The target is the addiction module toxin RelE from Betaproteobacteria.

Target sequence: MVEFWTVHPPAKGPMAAWYKVMRGAAFANFAAVRSVFNSADKVGQFTVFNVGGGGYRVVVAIHFNRQKLYIRHVFTHAEYDRWSARLRSGK

Starting nanobody, numbered sequentially rather than by an antibody scheme: EVQLVESGGGQVETGGSLRLSCQASGSISDIEAIAWFRQRPGKEREFVATIGWRSSFATYGSSVKGRFTISRDNAKSTVYLQMNSLKPEDTAVYYCYAYTSTGYSWGQGTQVTVSS

The two are predicted to dock like this:
């Protein structure tokens, strides 16, 4: 996370706030997440968050039963489009 | 853009209650959720509570669960934080935060001081 906003300074504020909510809120399931982060989306086994007004995508593996959150990727919009296209094609 | 204005802070004795207000204006249709954070002296801002803008879902940080209640009045575009059973440890600047589809906003903060 810190390395991402070293390269993308405008991401620091929104990502830090997003992360503090995710750590503090202890969401029980995806529906609870969507109630707070309306634009969150499930992509395969991942939950994808729009952060910084959609400028950044945070790809997260959430284990609701253990309350574990693993940040897998932090992408710009363009990086995410390429990654998600590959995922859909199976390649 | 969303503007947030907090109010309702002040001094109160241990065991007392206060209600904070966060009034939103501007592009409020962009709001997805409102949260309260607080910054205790010498500490980073910490999560207190959040509520969805279009749902009744609310959740709380462990240190305030059972004592604080977050709520929303849609007609006034206002989110409240009812703080009961206040402790000196609750002394902080309380900030309202909006997570929006276009970005984010912070309010200016309101001071809460709990005396022993």
């Amino acid at each position: 996370m810190v390395e991402f906003w070293t390269v993308h300074p405008p991401a620091k504020g929104p990502m830090a706030a997003w992360y503090k909510v995710m750590r503090g809120a202890a969401f029980a399931n995806f529906a609870a997440v969507r109630s707070v982060f309306n634009s969150a989306d499930k992509v395969g086994q991942f939950t994808v968050f729009n952060v910084g007004g959609g400028g950044y995508r945070v790809v997260v593996a959430i284990h609701f039963n253990r309350q574990k959150l693993y940040i897998r990727h932090v992408f710009t919009h363009a990086e995410y489009d390429r990654w998600s296209a590959r995922l859909r094609s199976g390649k | 853009e969303v503007q947030l204005v907090e109010s309702g802070g002040g001094q109160v004795e241990t065991g007392g209650s206060l209600r904070l207000s966060c009034q939103a204006s501007g592009s409020i249709s962009d709001i997805e959720a409102i949260a309260w954070f607080r910054q205790r002296p010498g500490k980073e801002r910490e999560f207190v509570a959040t509520i969805g803008w279009r749902s009744s879902f609310a959740t709380y940080g462990s240190s305030v669960k059972g004592r604080f209640t977050i709520s929303r009045d849609n007609a006034k575009s206002t989110v409240y934080l009812q703080m009961n059973s206040l402790k000196p440890e609750d002394t902080a600047v309380y900030y309202c935060y909006a997570y929006t589809s276009t970005g984010y906003s912070w309010g200016q903060g309101t001071q809460v001081t709990v005396s022993s």

All structures and effects below come from comparing computed models, and none was measured.

## Variant 1: F57V

Predicted affinity for the F57V variant went down. In CDR2, Phe57 had rested against the target's Phe27, Ala32, Ser35 and Val36, whereas with valine the binder could not be placed reliably. A short, branched side chain probably could not cover that patch as the ring had.

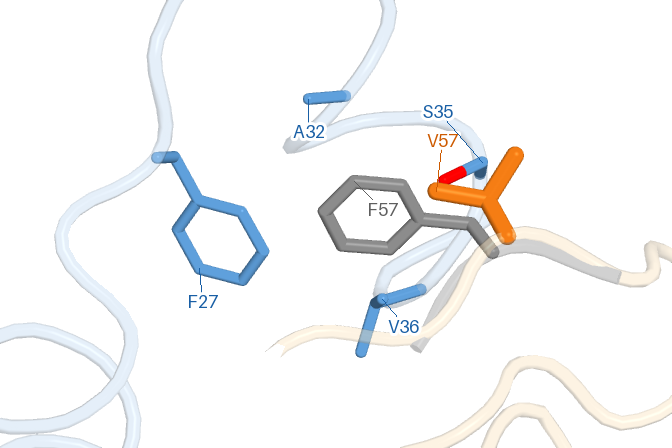
F57V, with the old side chain in gray, the new one in orange, and target Phe27, Ala32, Ser35 and Val36 in blue. Here and below, any dashes link polar atoms that lie close in one sampled model; some don't hold up in repeat predictions, and the text doesn't count them.

## Variant 2: Y97H

With Y97H, the binder was predicted to grip more loosely than the starting design, still the current lead. Tyr97 in CDR3 had leaned on Ala17 in a target helix. Histidine gave no trustworthy placement, so I can only suspect that its smaller, more polar ring suited that surface poorly.

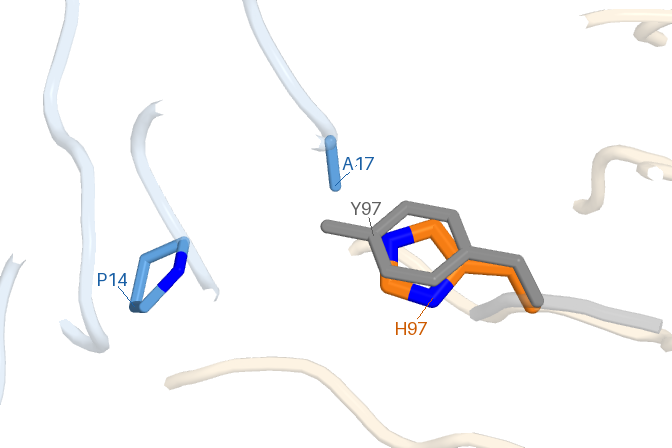
Y97H beside target Pro14 and Ala17.

## Variant 3: F57Y

There was reason to expect stronger binding from F57Y, and it became the current lead. Tyrosine kept the ring's contacts with target Phe27, Ala32, Ser35 and Val36, while binder Ser55 gained a hydrogen bond to the backbone of target Ser35. The added hydroxyl may have helped indirectly, by settling CDR2.

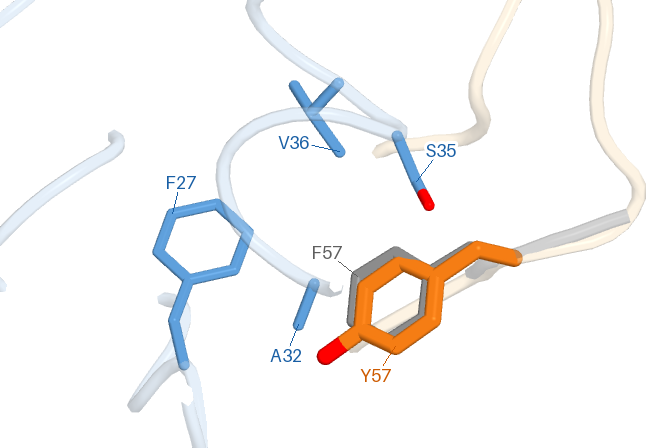
F57Y with target Phe27, Ala32, Ser35 and Val36.

## Variant 4: A33P and Y104Q

With A33P and Y104Q, the modelled interaction gained strength over the current lead, and both swaps were carried forward. In CDR1, Pro33 kept alanine's contact with target Val36 and also reached target Phe37. In CDR3, Gln104 lay against target Pro14, as tyrosine had.

Elsewhere, binder Glu32 picked up target Phe37, binder Arg54 hydrogen-bonded to target Asn38, and binder Thr50 left Val36. Fuller hydrophobic packing at position 33 is a plausible explanation, but neither swap was tested alone.

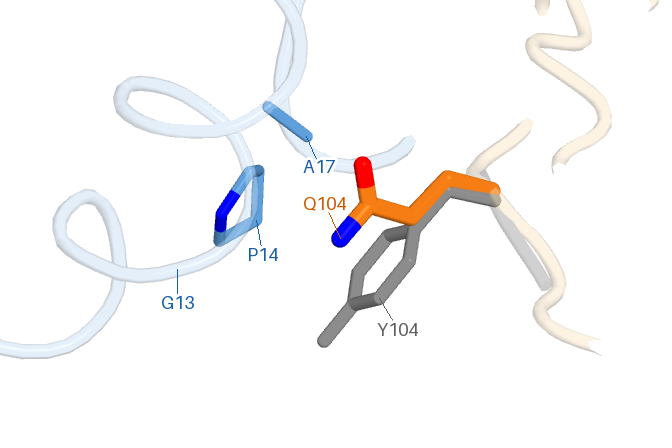
Y104Q near target Gly13, Pro14 and Ala17.

## Variant 5: Y99H and S101A

The variant carrying Y99H and S101A, both in CDR3, was expected to bind about as well as the current lead, and was not kept. Like tyrosine, His99 met target Trp18 and Phe37 and hydrogen-bonded to the Asn50 backbone, and it also reached Val51. Position 101 only grazed the target either way. Another polar ring could apparently do tyrosine's job.

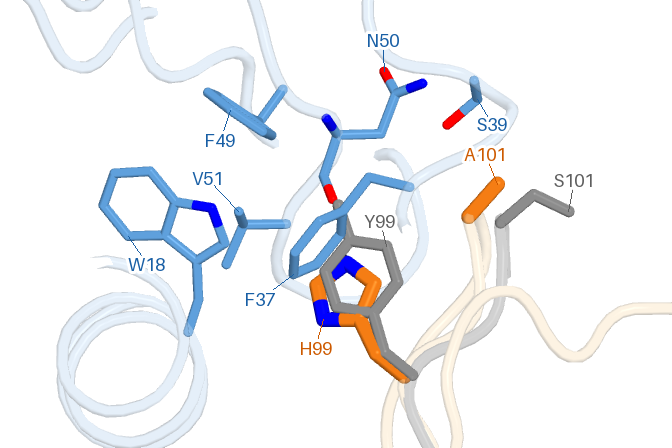
Y99H and S101A among target Trp18, Phe37, Ser39, Phe49, Asn50 and Val51.

## Variant 6: S101A

Predicted affinity for S101A alone stayed about the same, leaving the current lead in place. Serine had brushed target Gly53 and Gly54, while alanine settled against target Asn50 without evident benefit. This suggested that the previous pair had not concealed opposing effects.

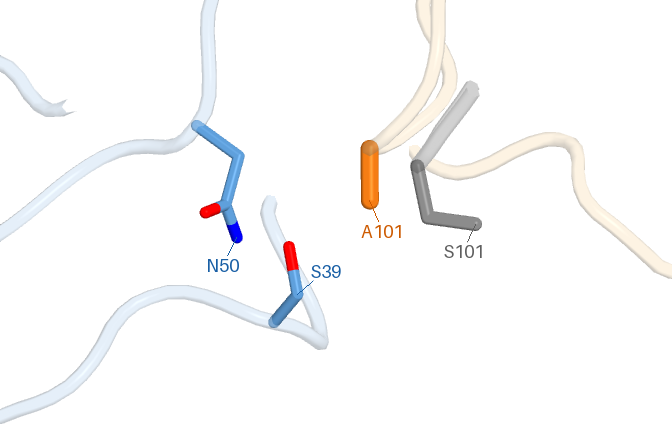
S101A beside target Ser39 and Asn50.

## Variant 7: Y97N

Once Y97N was made, the computed grip was looser than the current lead's. Asparagine lost tyrosine's contact with target Ala17 and found no lasting partner, and binder Gln104 came off target Pro14. The binder's framework Phe37 now reached Ala17, but apparently could not make up for the missing ring.

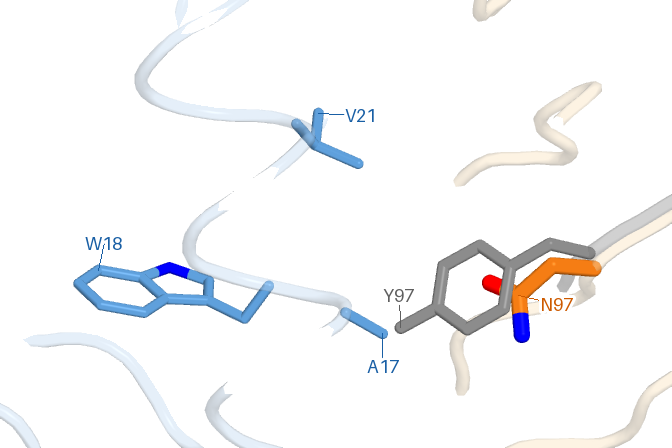
Y97N with target Ala17, Trp18 and Val21.

## Variant 8: R54S and Q104I

R54S and Q104I together were expected to make binding far weaker. In CDR2, the short Ser54 only skimmed target Asn38, where arginine had made a hydrogen bond. Ile104 kept glutamine's contact with target Pro14. Either the lost bond or the branched, nonpolar residue at 104 could have mattered, and the pair did not separate them.

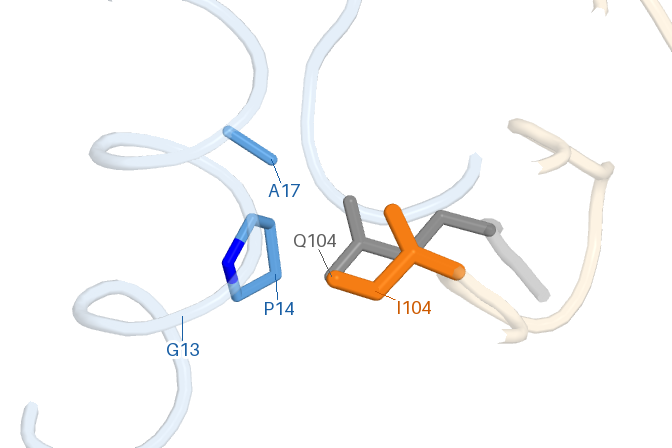
Q104I near target Gly13, Pro14 and Ala17.

## Variant 9: E32M and T102N

The modelled interaction lost strength against the current lead with E32M and T102N. Glu32 in CDR1 had lain along target Phe37, Asn38 and Ser39, hydrogen-bonding to the backbone of Asn38 and Ser39 and to the Ser39 side chain. Methionine held none of this, and binder Arg54 lost its bond to Asn38.

In CDR3, Asn102 stayed peripheral, although binder Ser101 gained a backbone bond with target Gly53. I suspect the missing carboxylate, a good acceptor for a loop's backbone amides, but E32M was not isolated.

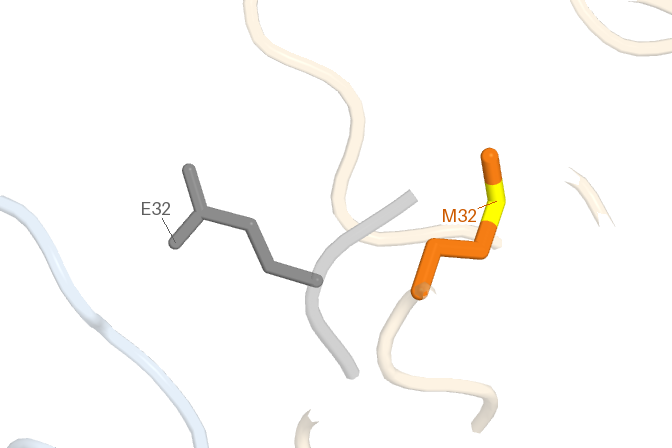
E32M, with the old binder laid onto the new pose and no target residue close enough to draw.

## Variant 10: G52L

The G52L variant was predicted to bind far less tightly than the current lead. Gly52 in CDR2 had sat just within reach of target Ser35 and Val36, and with leucine no dependable binding arrangement emerged. There was probably too little room for a bulky side chain.

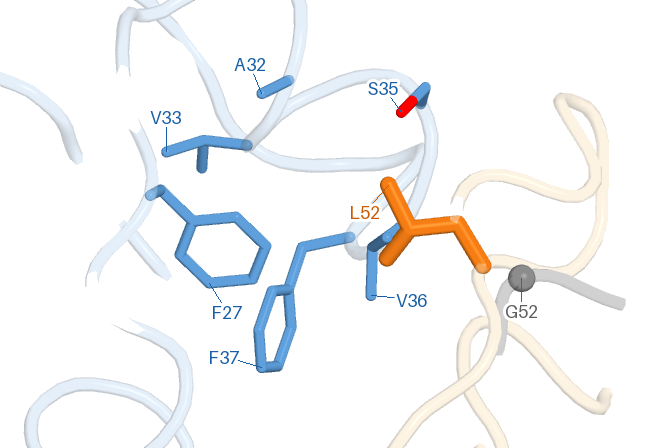
G52L laid onto the earlier design's pose, with target Phe27, Ala32, Val33, Ser35, Val36 and Phe37.

## Variant 11: G52Q

Predicted affinity for G52Q fell sharply. Glutamine made fuller contact with target Ser35 and Val36 than glycine had, and binder Thr50 regained Val36. However, binder Glu32 left target Phe37, and hydrogen bonds from binder Ser55 to target Ser35 and from the binder's Arg45 backbone to target Lys20 disappeared. Accommodating the side chain seemed to disturb the wider interface.

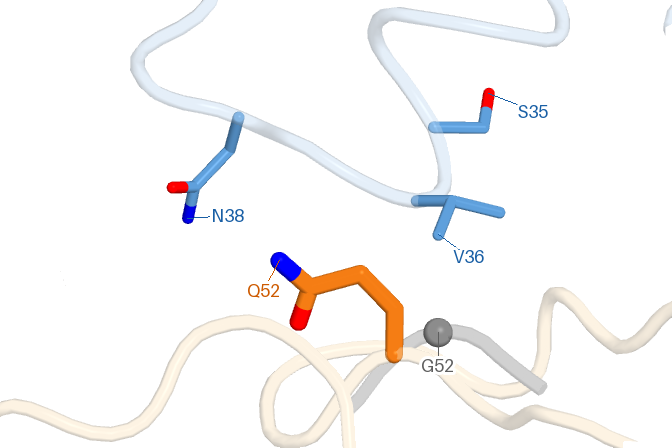
G52Q beside target Ser35, Val36 and Asn38.

## Variant 12: S55L

With S55L in CDR2, the binder was expected to hold the target more loosely than the current lead did. Leucine still touched target Ser35 but had no hydroxyl to bond to its backbone. A new backbone bond between binder Ser101 and target Gly54 apparently did not compensate.

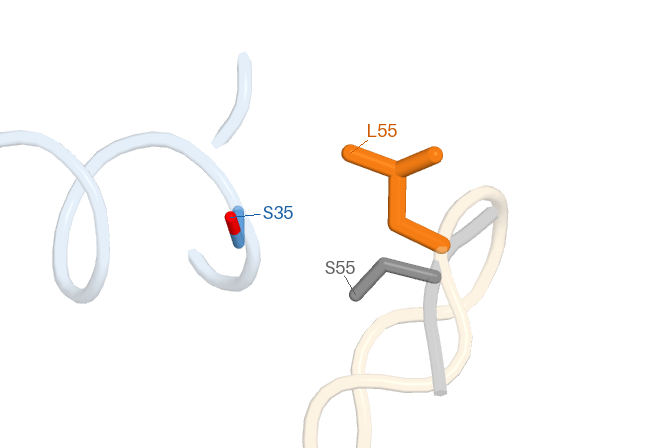
S55L next to target Ser35.

## Variant 13: S56G

There was reason to expect that S56G made binding stronger, and it joined the current lead. Neither residue at this CDR2 position engaged the target consistently. Binder Thr50 gained target Val21, binder Thr59 replaced Tyr57 against target Phe27, and binder Arg54 lost its bond to target Asn38. Glycine's backbone freedom may have let the loop reseat, though the contacts alone did not explain the gain.

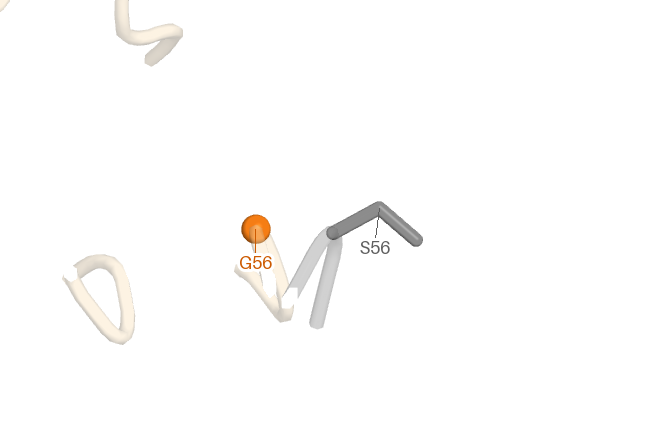
S56G, with no target residue near enough to draw.

## Variant 14: G52P

The computed interaction of the G52P variant lost much strength against the current lead. Proline pressed on target Ser35 and Val36, but binder Ser55 lost its hold on Ser35 and binder Thr50 left target Val21. New hydrogen bonds from binder Arg54 and Ser101 did not rescue it. Proline's bulk and constrained backbone probably distorted CDR2.

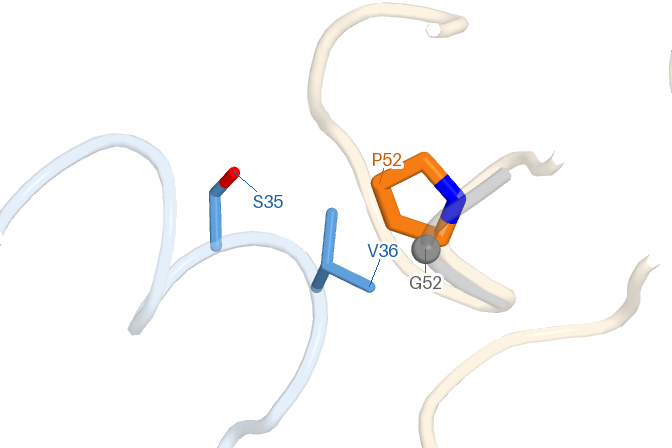
G52P beside target Ser35 and Val36.

## Variant 15: Y97F

The Y97F variant was predicted to bind less tightly than the current lead. Phenylalanine met target Ala17 just as tyrosine had, so the contacts offered no explanation. Taken with histidine and asparagine, it suggested that this position needed both the large ring and its hydroxyl.

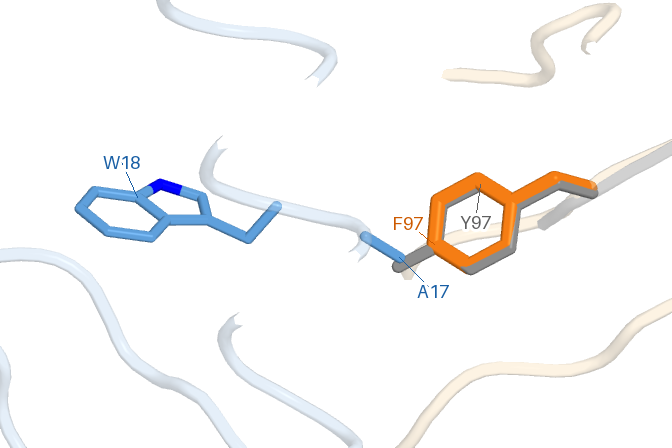
Y97F with target Ala17 and Trp18.

## Variant 16: G52A

Predicted affinity for G52A went down. The added methyl rested on target Val36, while binder Ser55 and Tyr57 lost their packing against target Ser35 and binder Thr50 left target Val21. In exchange, binder Arg54 engaged target Asn38 and Tyr57 regained target Phe27. The penalty was milder than for the larger replacements, consistent with a cramped site.

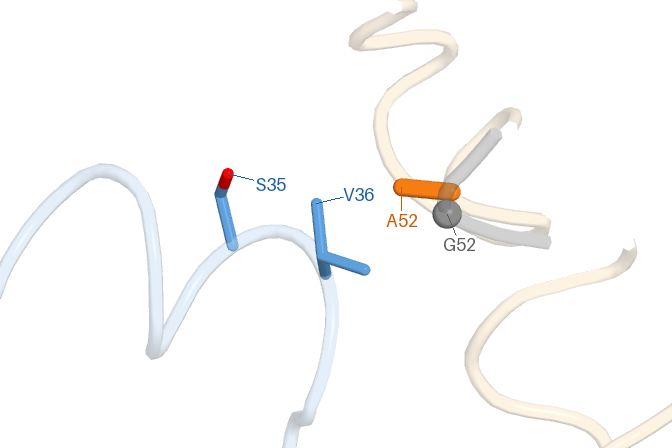
G52A next to target Ser35 and Val36.

## Variant 17: P33F

Once P33F was made, the modelled grip tightened, and this variant became the current lead. Phenylalanine kept proline's contacts with target Val36 and Phe37 and extended to Val21. Covering more of this hydrophobic patch apparently outweighed the loss of some packing by binder Glu32 and of the bond from the binder's Arg45 backbone to target Lys20.

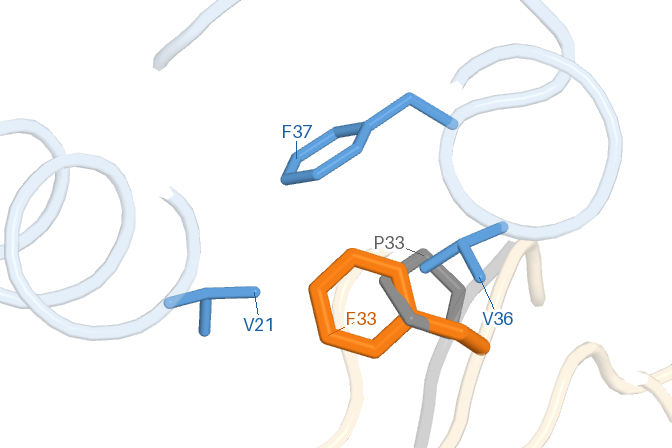
P33F with target Val21, Val36 and Phe37.

## Variant 18: Y57Q and Y99N

Y57Q and Y99N together were expected to weaken binding, and were not kept. Gln57 retained target Ser35 but lost Ala32, while Asn99 gave up target Phe37 and the bond to the Asn50 backbone. Binder Glu32 also lost its bonds to the target backbone. The smaller amides probably could not replace the rings' broad surfaces, though neither swap could be singled out.

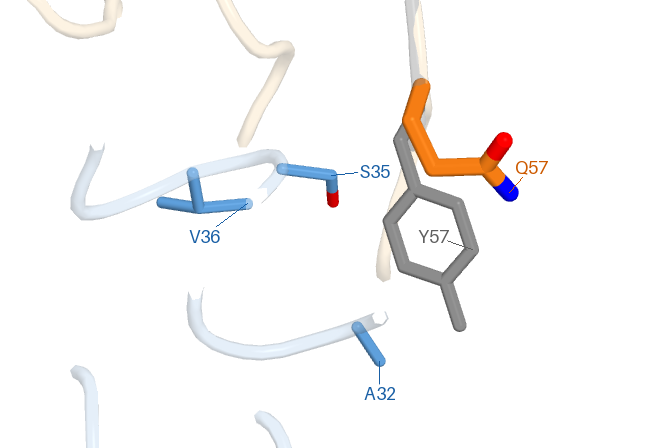
Y57Q beside target Ala32, Ser35 and Val36.

## The final design

The best design was variant 17, carrying A33F, S56G, F57Y and Y104Q relative to the start. It was predicted to bind far better than the starting nanobody, with a confidently modelled interface.

Final sequence: EVQLVESGGGQVETGGSLRLSCQASGSISDIEFIAWFRQRPGKEREFVATIGWRSGYATYGSSVKGRFTISRDNAKSTVYLQMNSLKPEDTAVYYCYAYTSTGQSWGQGTQVTVSS

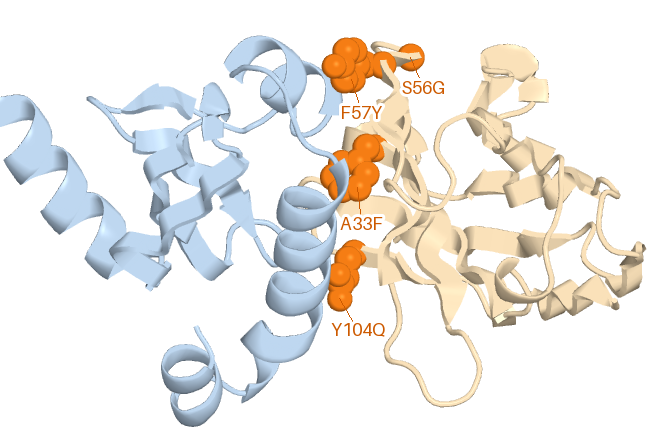
The final complex, with the target in pale blue, the binder in pale orange and side chains that differ from the start as orange spheres.

## What this target wants

The predictions favored aromatic cover for the target's hydrophobic surface: binder Phe33 over Val21, Val36 and Phe37, Tyr57 against Ala32 and Ser35, and specifically tyrosine at 97 against Ala17. At binder position 99, a ring able to hydrogen-bond to the target's Asn50 backbone seemed sufficient. The binder's framework Phe37 and Phe47 covered the helix around target Val21, and its Glu44 formed a salt bridge with target Lys20, though none of these was varied.

The models also favored polar partners for the target backbone, with binder Glu32 at Asn38 and Ser39 and binder Ser55 at Ser35, along with glycine at binder positions 52 and 56. Support for Glu32, and for Gln104 against target Pro14, came only from paired swaps. The changes to avoid, by these predictions, were removing the interface rings, making Ser55 hydrophobic and, above all, adding a side chain at position 52.